Biochemist: The target is a DUF6457 domain-containing protein from Corynebacterium.

Target sequence: MQPSSETSFTVDTTPSKNNEAEKMQKMYQWLDTVCTELDIDPDILAEVVPHLLNLTRDVAHGPSRPAAPMTSFLLGLAAGRSGTSTDDWAESTLVNALHLQEIIAKNYPEAK

Starting minibinder sequence: MSFREMFEEYERLSGRDPRQQRLIRKFRYVLENADDLSPFYRRQYRRAFRTFLRHARAKARRAA

Here is the predicted structure of the unmutated complex.
């Protein structure tokens, strides 16, 4: 006789979607703390964070994983010299992140 | 809105500001290579163009 005990109702809720949203929320909570301690307007975060996450992923998968946080620091250095407003800093960061991703795509085509 | 349409509006809103002029030069380079962009990178550039347009529009309203 075939047992039928494995036909149980499956719970349709998956924790993976909640985990990703929770990770993003925890990231922004930490970054808000960082902005407070460093006296940085947190309004910049919504504009730069998605682009920086994409850049650091490409750096980690192409050139080198430890280079990812160092690249982000250098972008911040360049942004700080680019102008005097939060908008200036965000614009510098976005242009430079996209430019570096172009360089990575050209020089590390296997990183996909 | 196409890359070209967004860029042309950005050029229209831009003044003599050296930072805006640097953005114009950078995005002209991107337009020349737009057909080589993956769908992922096309979305990233669109997101950036929307940000630049928002900033330029806000700056234009303050100057008016």
């Amino acid at each position: 006789m075939q047992p039928s005990s494995e036909t149980s109702f499956t719970v349709d809720t998956t924790p993976s979607k909640n985990n990703e949203a929770e990770k993003m929320q925890k990231m922004y909570q930490w970054l808000d703390t960082v902005c407070t301690e460093l006296d940085i307007d947190p309004d910049i975060l919504a504009e730069v964070v998605p682009h920086l996450l994409n850049l650091t992923r490409d750096v980690a998968h192409g050139p080198s994983r430890p280079a990812a946080p160092m690249t982000s620091f250098l972008l911040g250095l360049a942004a700080g010299r680019s102008g005097t407003s939060t908008d200036d800093w965000a614009e510098s960061t976005l242009v430079n992140a996209l430019h570096l991703q172009e360089i990575i795509a050209k020089n590390y085509p296997e990183a996909k | 809105m196409s890359f070209r349409e967004m860029f042309e509006e950005y050029e229209r809103l831009s003044g003599r500001d050296p930072r805006q002029q640097r953005l114009i030069r950078k995005f002209r380079y991107v337009l020349e290579n737009a057909d080589d962009l993956s769908p992922f990178y096309r979305r990233q550039y669109r997101r950036a163009f929307r940000t630049f347009l928002r900033h330029a529009r806000a700056k234009a309203r303050r100057a008016a």

Structural biologist: All the structures and binding effects here are computed predictions, not measurements.

Biochemist: What does the binder mutation Y45A do?

Structural biologist: Predicted affinity decreases, so the starting design remains the incumbent, the best so far. Tyr45, in the binder's third helix, rests against target Leu98. Alanine probably leaves that hydrophobic side chain less covered, though the mutant cannot be placed reliably on the target.

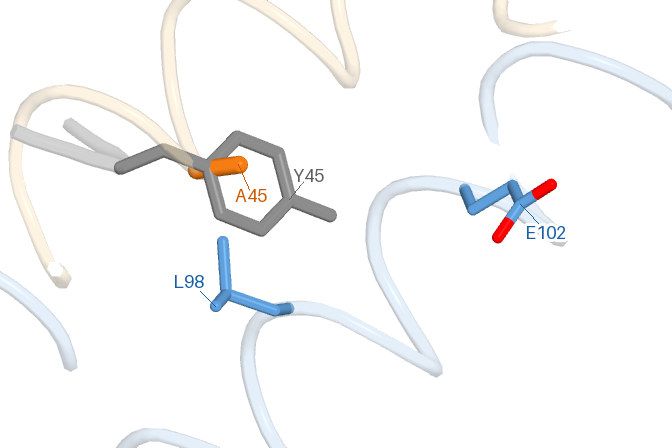
Y45A near target Leu98 and Glu102, with the old side chain gray, the new one orange and target residues blue. Here and below, any dashes link polar atoms that lie close in one sampled model; the discussion ignores those that don't recur across predictions.

Biochemist: What about R19Y together with A48T?

Structural biologist: That design comes out behind in the prediction. Arg19, in binder helix 2, forms a salt bridge with target Asp88 and a hydrogen bond to the backbone of target Ser82. Binder Ala48 only grazes target His51, Leu94 and Leu98. Losing the charge or adding a polar group at 48 could be responsible, but the new contacts are uncertain.

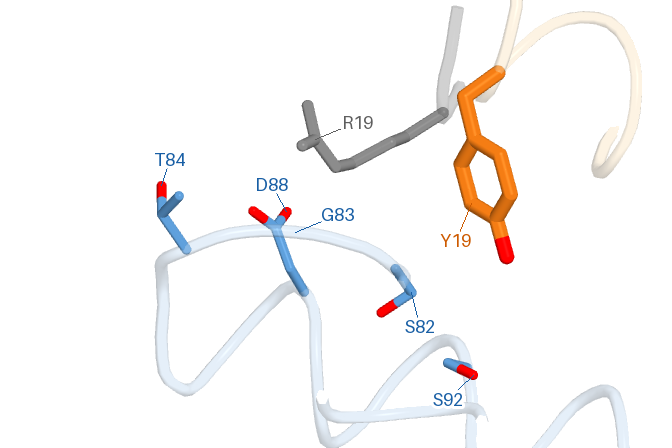
R19Y overlaid on the earlier design's pose, with target Ser82, Asp88 and Ser92.

Biochemist: And Y41T?

Structural biologist: Predicted affinity is about the same, and the incumbent stays. Binder Tyr41, in helix 3, hydrogen-bonds to target Asp58, whereas the shorter threonine finds no lasting partner. Binder Phe52 also loses touch with target Val95. Neither contact seems essential here.

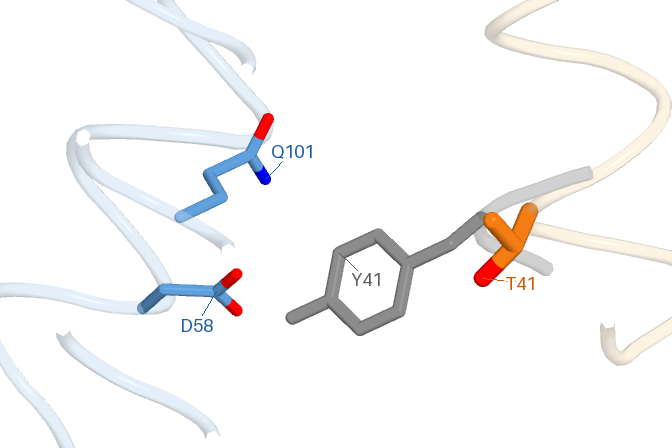
Y41T beside target Asp58 and Gln101.

Biochemist: How does L23Y fare?

Structural biologist: The modelled interface improves, making this the incumbent. In binder helix 2, Leu23 touches target Val95. Tyrosine keeps that contact and also reaches target Glu91, while binder Tyr45 gains contact with target Glu102. The larger ring plausibly covers more of the target helix.

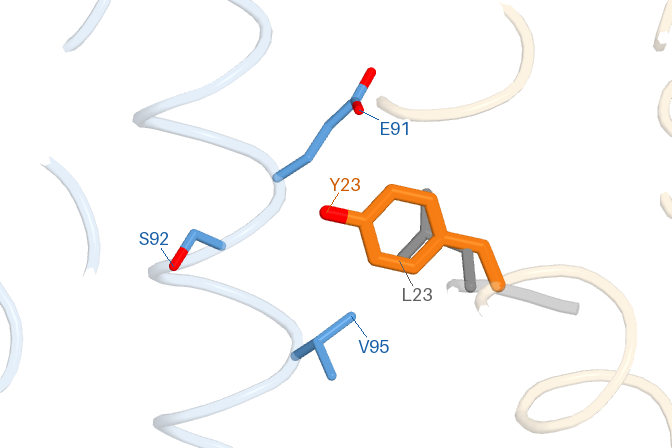
L23Y with target Glu91, Ser92 and Val95.

Biochemist: With Tyr23 in place, what does K26F do?

Structural biologist: It comes out level in the prediction and is not kept. Binder Lys26, in helix 2, trades its salt bridge with target Glu102 for a ring lying against target Val95 and Leu98. That glutamate also gains a hydrogen bond from binder Tyr29 and loses its contacts with binder Tyr45. The gains and losses appear to cancel.

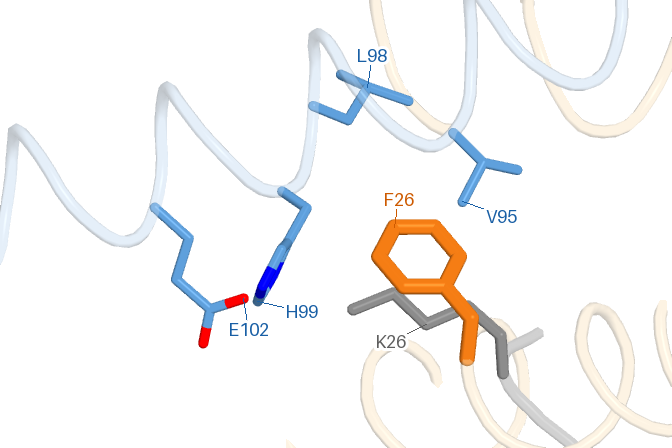
K26F among target Val95, Leu98, His99 and Glu102.

Biochemist: What happens with A48E?

Structural biologist: Predicted affinity decreases sharply. Binder Ala48, in helix 3, sits against target Leu94. No dependable arrangement emerges for the glutamate design, but pressing a larger, charged group against a leucine would probably be costly.

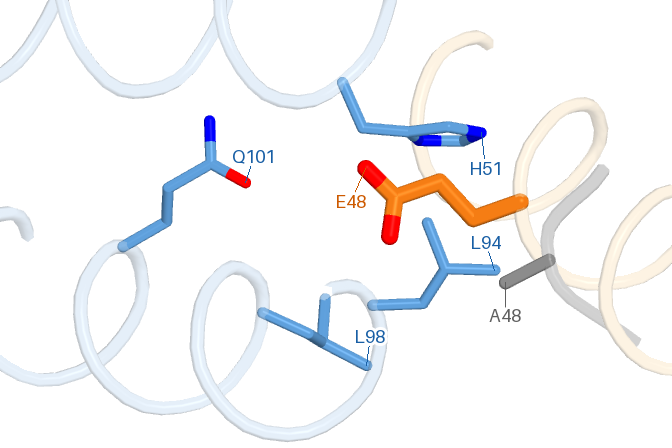
A48E with target His51, Leu94, Leu98 and Gln101.

Biochemist: Suppose T51I, F52L and H55R come together.

Structural biologist: The modelled interface deteriorates greatly. Along binder helix 3, Thr51 contacts target Glu47 and Leu94, Phe52 covers target Glu91, Leu94 and Val95, and His55 hydrogen-bonds to target Glu47, Asp87 and Glu91. Arginine suits those acids in charge but perhaps not in shape. With the new geometry unresolved and the mutations combined, none can be singled out.

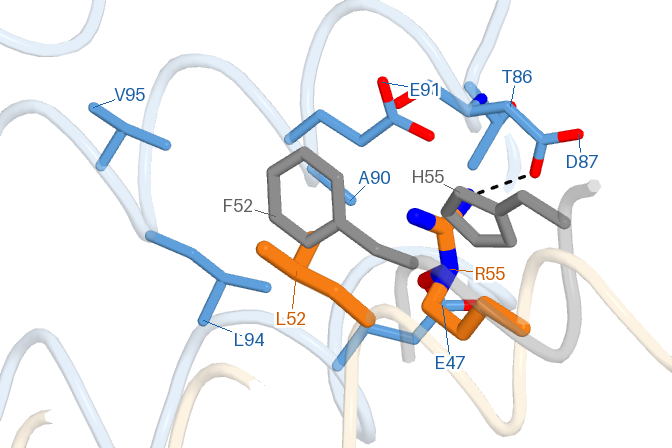
H55R and F52L near target Glu47, Asp87, Glu91, Leu94 and Val95.

Biochemist: What about Y45K?

Structural biologist: It is predicted to diminish binding severely. In the incumbent, Tyr45 lies against target Leu98 and Glu102 and hydrogen-bonds to the latter. Lysine could in principle pair with the glutamate, but the design has no well-defined placement. Its charge may be unwelcome beside the leucine.

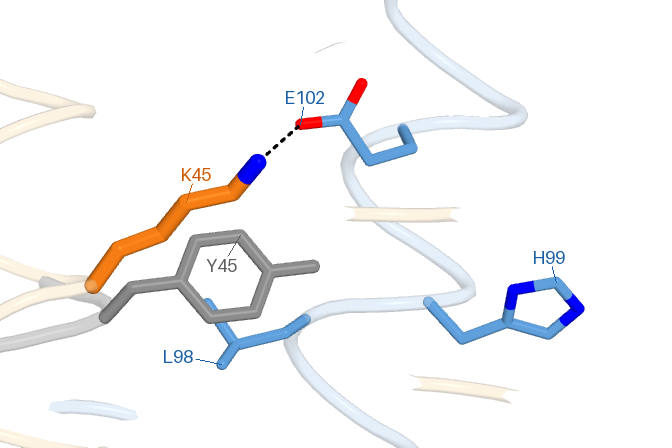
Y45K beside target Leu98, His99 and Glu102.

Biochemist: And F52L by itself?

Structural biologist: Predicted affinity holds roughly steady, so the incumbent keeps Phe52. The ring spans target Glu91, Leu94 and Val95, while leucine retains only Glu91. The ring therefore seems dispensable, and this mutation alone does not account for the triple mutant's drop.

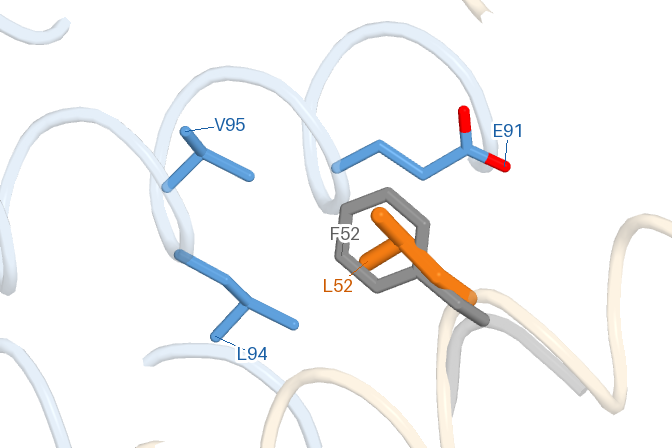
F52L with target Glu91, Leu94 and Val95.

Biochemist: How does Y23R with R54E do?

Structural biologist: It comes out far behind in the prediction. The binder gives up the Tyr23 ring that meets target Glu91 and Val95, along with the salt bridge from Arg54, in helix 3, to target Glu47. A glutamate at 54 might repel that acid, although the new contacts are unclear and either mutation could contribute.

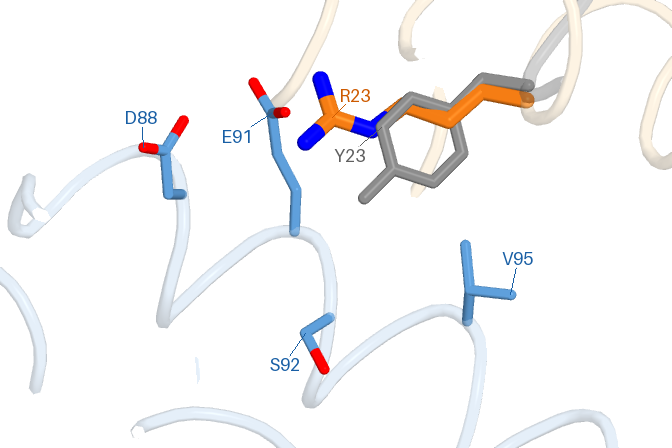
Y23R superimposed on the earlier design's pose, with target Asp88, Glu91, Ser92 and Val95.

Biochemist: What if Y45A is combined with A48V and T51I?

Structural biologist: The prediction is about a tie, and the incumbent stands. Binder Ala45 still touches target Leu98 but lets go of Glu102. Val48 reaches target His51 and Leu98 as well as Leu94, and Ile51 keeps threonine's partners. Elsewhere, binder Lys26 and Tyr29 gain contacts while Arg19, Arg47 and Phe52 lose some. Since Y45A alone sets the starting design back, extra hydrophobic bulk nearby may compensate, though this background also has Tyr23.

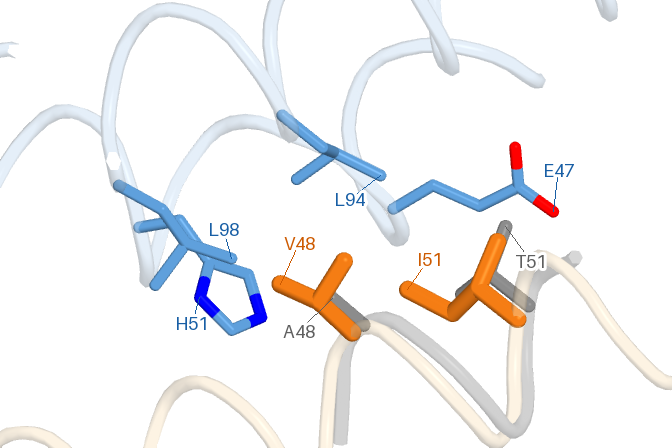
A48V and T51I with target Glu47, His51, Leu94 and Leu98.

Biochemist: What does H55Q do?

Structural biologist: Predicted affinity decreases steeply. Binder His55 nestles among target Glu47, Asp87 and Glu91, hydrogen-bonding to each. Glutamine can form hydrogen bonds too, yet yields no trustworthy bound structure. This single mutation suggests that the acidic cluster favors the histidine ring's particular shape and bonding geometry.

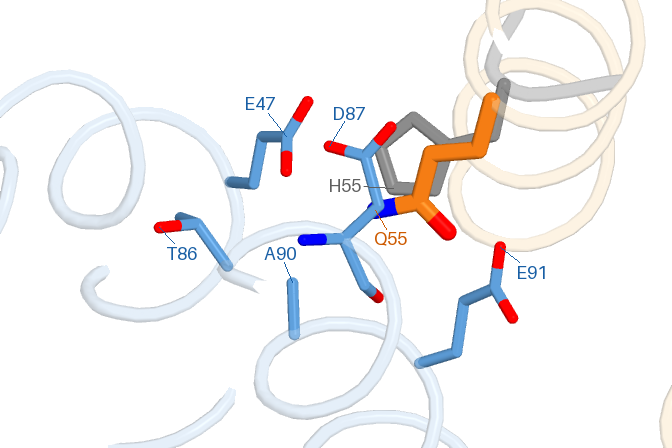
H55Q laid over the earlier design's pose, near target Glu47, Asp87 and Glu91.

Biochemist: And Q44G with H55Y?

Structural biologist: The modelled interface deteriorates badly, leaving the binder's position uncertain. Its Gln44, in helix 3, only brushes target His51, Asn54 and Leu98, but glycine could loosen the helix. Tyrosine may also be too large to reproduce His55's hydrogen bonds. The two effects cannot be separated here.

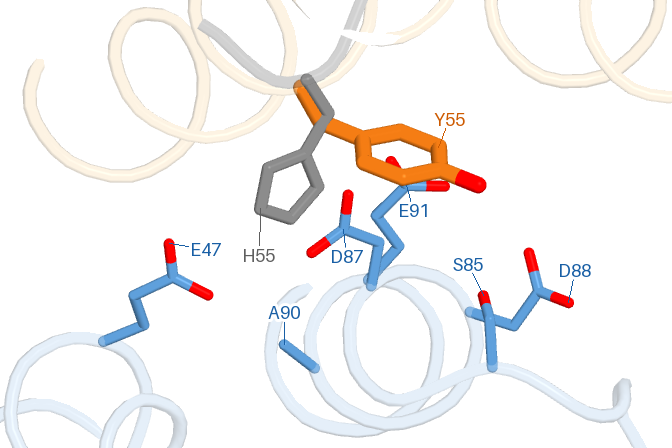
H55Y overlaid on the earlier design's pose, with target Glu47, Asp87, Asp88 and Glu91.

Biochemist: What comes of F40R plus T51I?

Structural biologist: The pair is predicted to boost binding, and both join Tyr23 in the incumbent. In binder helix 3, Phe40 simply leans on target Asn54. Arginine hydrogen-bonds to it and forms a salt bridge with target Asp58, despite the like charge of target Arg57 nearby. Ile51 keeps the contacts with target Glu47 and Leu94. Binder Gln44 now engages target Asn54 and Gln101, and binder Arg47 bonds to the backbone of target Ala46. Arginine looks well matched to this polar patch, but neither mutation appears alone.

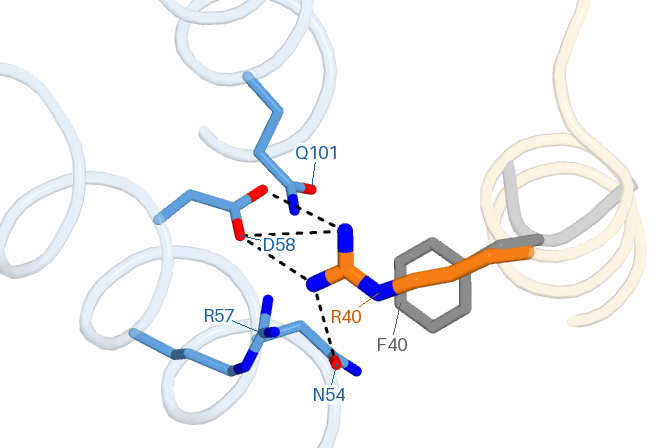
F40R with target Asn54, Arg57, Asp58 and Gln101.

Biochemist: How about Q44Y, F52R and H55Y on that design?

Structural biologist: They come out well behind in the prediction, with no reliable view of the complex. The binder loses the glutamine that bonds to target Gln101 and the histidine at the acidic cluster, and gains a charge where Phe52 meets target Leu94 and Val95. Any of these could contribute to the large drop.

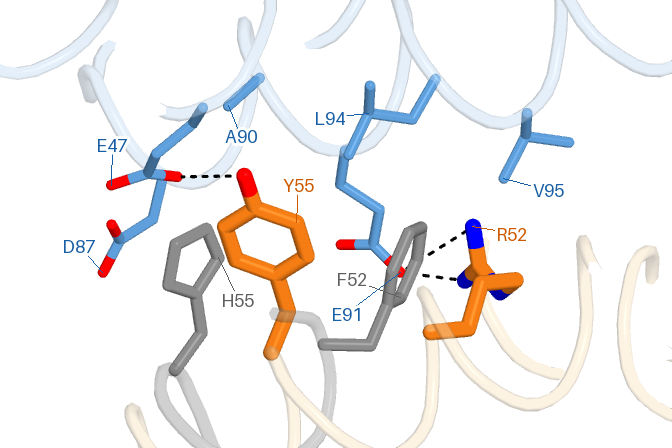
H55Y and F52R near target Glu47, Asp87, Glu91, Leu94 and Val95.

Biochemist: What does F52L do with Arg40 and Ile51 present?

Structural biologist: Predicted affinity increases, and Leu52 is carried forward. Leucine holds on to target Glu91 and Val95 but not Leu94, and binder Tyr41 loses contact with target Ala105. Those losses do not explain the gain. The same mutation is neutral in the earlier background, so its effect seems to depend on the rest of the binder.

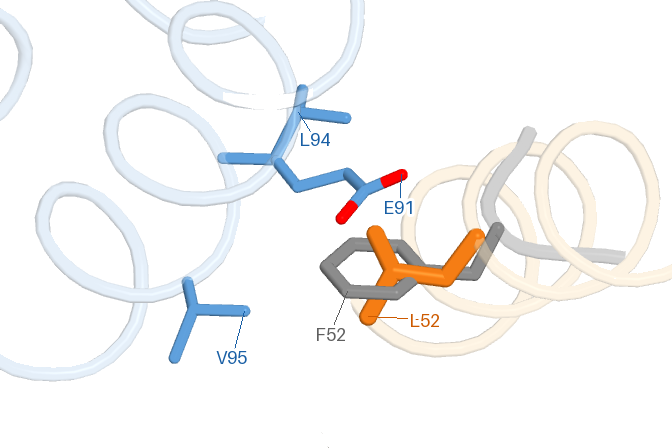
F52L beside target Glu91, Leu94 and Val95.

Biochemist: And K26F, L37Y and K59R together?

Structural biologist: This design comes out ahead in the prediction and becomes the incumbent. Binder Phe26 gives up lysine's salt bridge with target Glu102 to lie across target Val95, Leu98 and His99. Tyr37, in a binder loop, touches and hydrogen-bonds to that glutamate, while Arg59, in helix 3, forms a salt bridge with target Glu91. Neither Leu37 nor Lys59 has a steady partner.

Binder Phe27 and Tyr41 also settle against target Leu98, as Tyr41 releases target Asp58 and Tyr45 releases target Glu102. K26F alone is neutral in an earlier design, so Tyr37 may help by taking over the glutamate, but the credit belongs to the set.

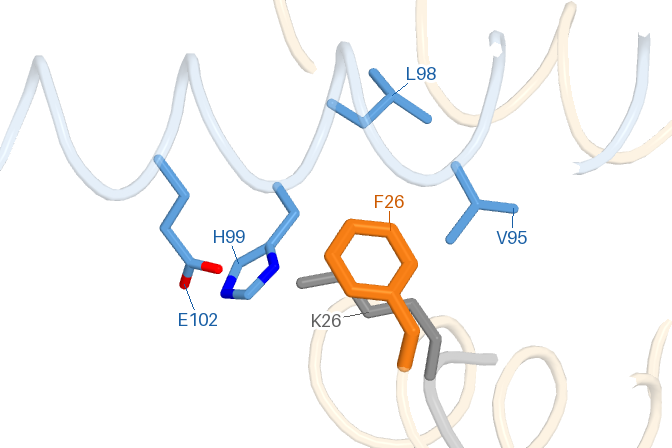
K26F with target Val95, Leu98, His99 and Glu102.

Biochemist: What about R47D with L52F?

Structural biologist: Predicted affinity decreases greatly. Binder Arg47, in helix 3, lies along target Pro50 and His51, hydrogen-bonding to that histidine and to the backbone of target Ala46 and Glu47. The short aspartate scarcely reaches His51. Phe52 has the same partners as Leu52 now does, target Glu91, Leu94 and Val95, while binder Arg19, Tyr23 and Arg40 lose contacts. This points toward losing Arg47 as the main cost, though the return to phenylalanine may add to it.

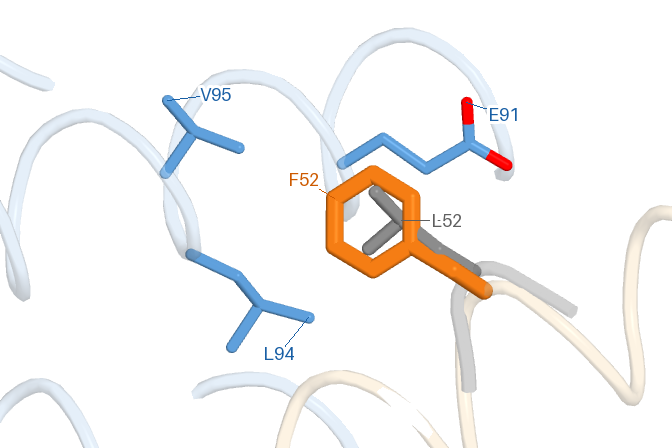
L52F against target Glu91, Leu94 and Val95.

Biochemist: And A48Y, L52F and H55Y?

Structural biologist: Together they are predicted to diminish binding drastically. All three enlarge binder side chains: Ala48 against target Leu94, Leu52 on the adjoining hydrophobic surface, and His55 among the acids. Crowding is plausible, but there is no convincing model of this complex to confirm it.

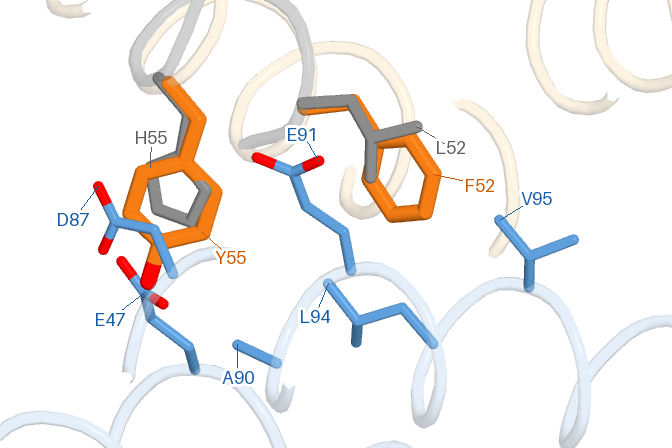
H55Y and L52F superimposed on the earlier design's pose, with target Glu47, Asp87, Glu91, Leu94 and Val95.

Biochemist: Which design is best overall?

Structural biologist: The one carrying L23Y, K26F, L37Y, F40R, T51I, F52L and K59R. It comes out far ahead of the start in the prediction, with a confidently modelled interface.

Its sequence: MSFREMFEEYERLSGRDPRQQRYIRFFRYVLENADDYSPRYRRQYRRAFRILLRHARARARRAA

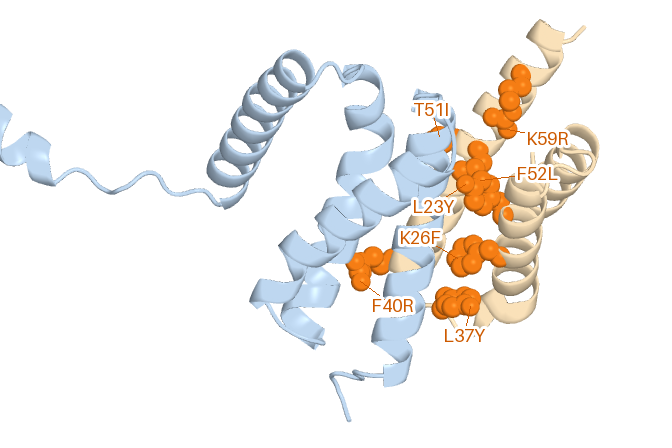
The whole final complex, with the target pale blue, the binder pale orange and side chains that differ from the start as orange spheres.

Biochemist: So what does this target want from a binder?

Structural biologist: The predictions favor hydrophobic cover over target Leu94, Val95 and Leu98. The binder supplies aromatic rings at 23, 26, 27, 41 and 45, a small residue at 48, and aliphatic side chains at 51 and 52. Tyr23 helps as a single mutation, as does Leu52 once Arg40 and Ile51 are present.

Around that patch, they favor matched polar partners, especially binder His55 among target Glu47, Asp87 and Glu91. Binder arginines at 19, 40, 54 and 59 pair with target Asp88, Asp58, Glu47 and Glu91, respectively. Binder Arg47 reaches target His51 and the nearby backbone, Gln44 bonds to target Gln101, and Tyr37 to target Glu102. Apart from His55, support for these polar residues comes from modelled contacts and combined mutations.

The predictions argue against replacing binder His55, or putting glutamate at 48 or lysine at 45 beside the target's leucines. More tentatively, they disfavor a bulky ring at 48 and acids in place of the arginines at 47 and 54.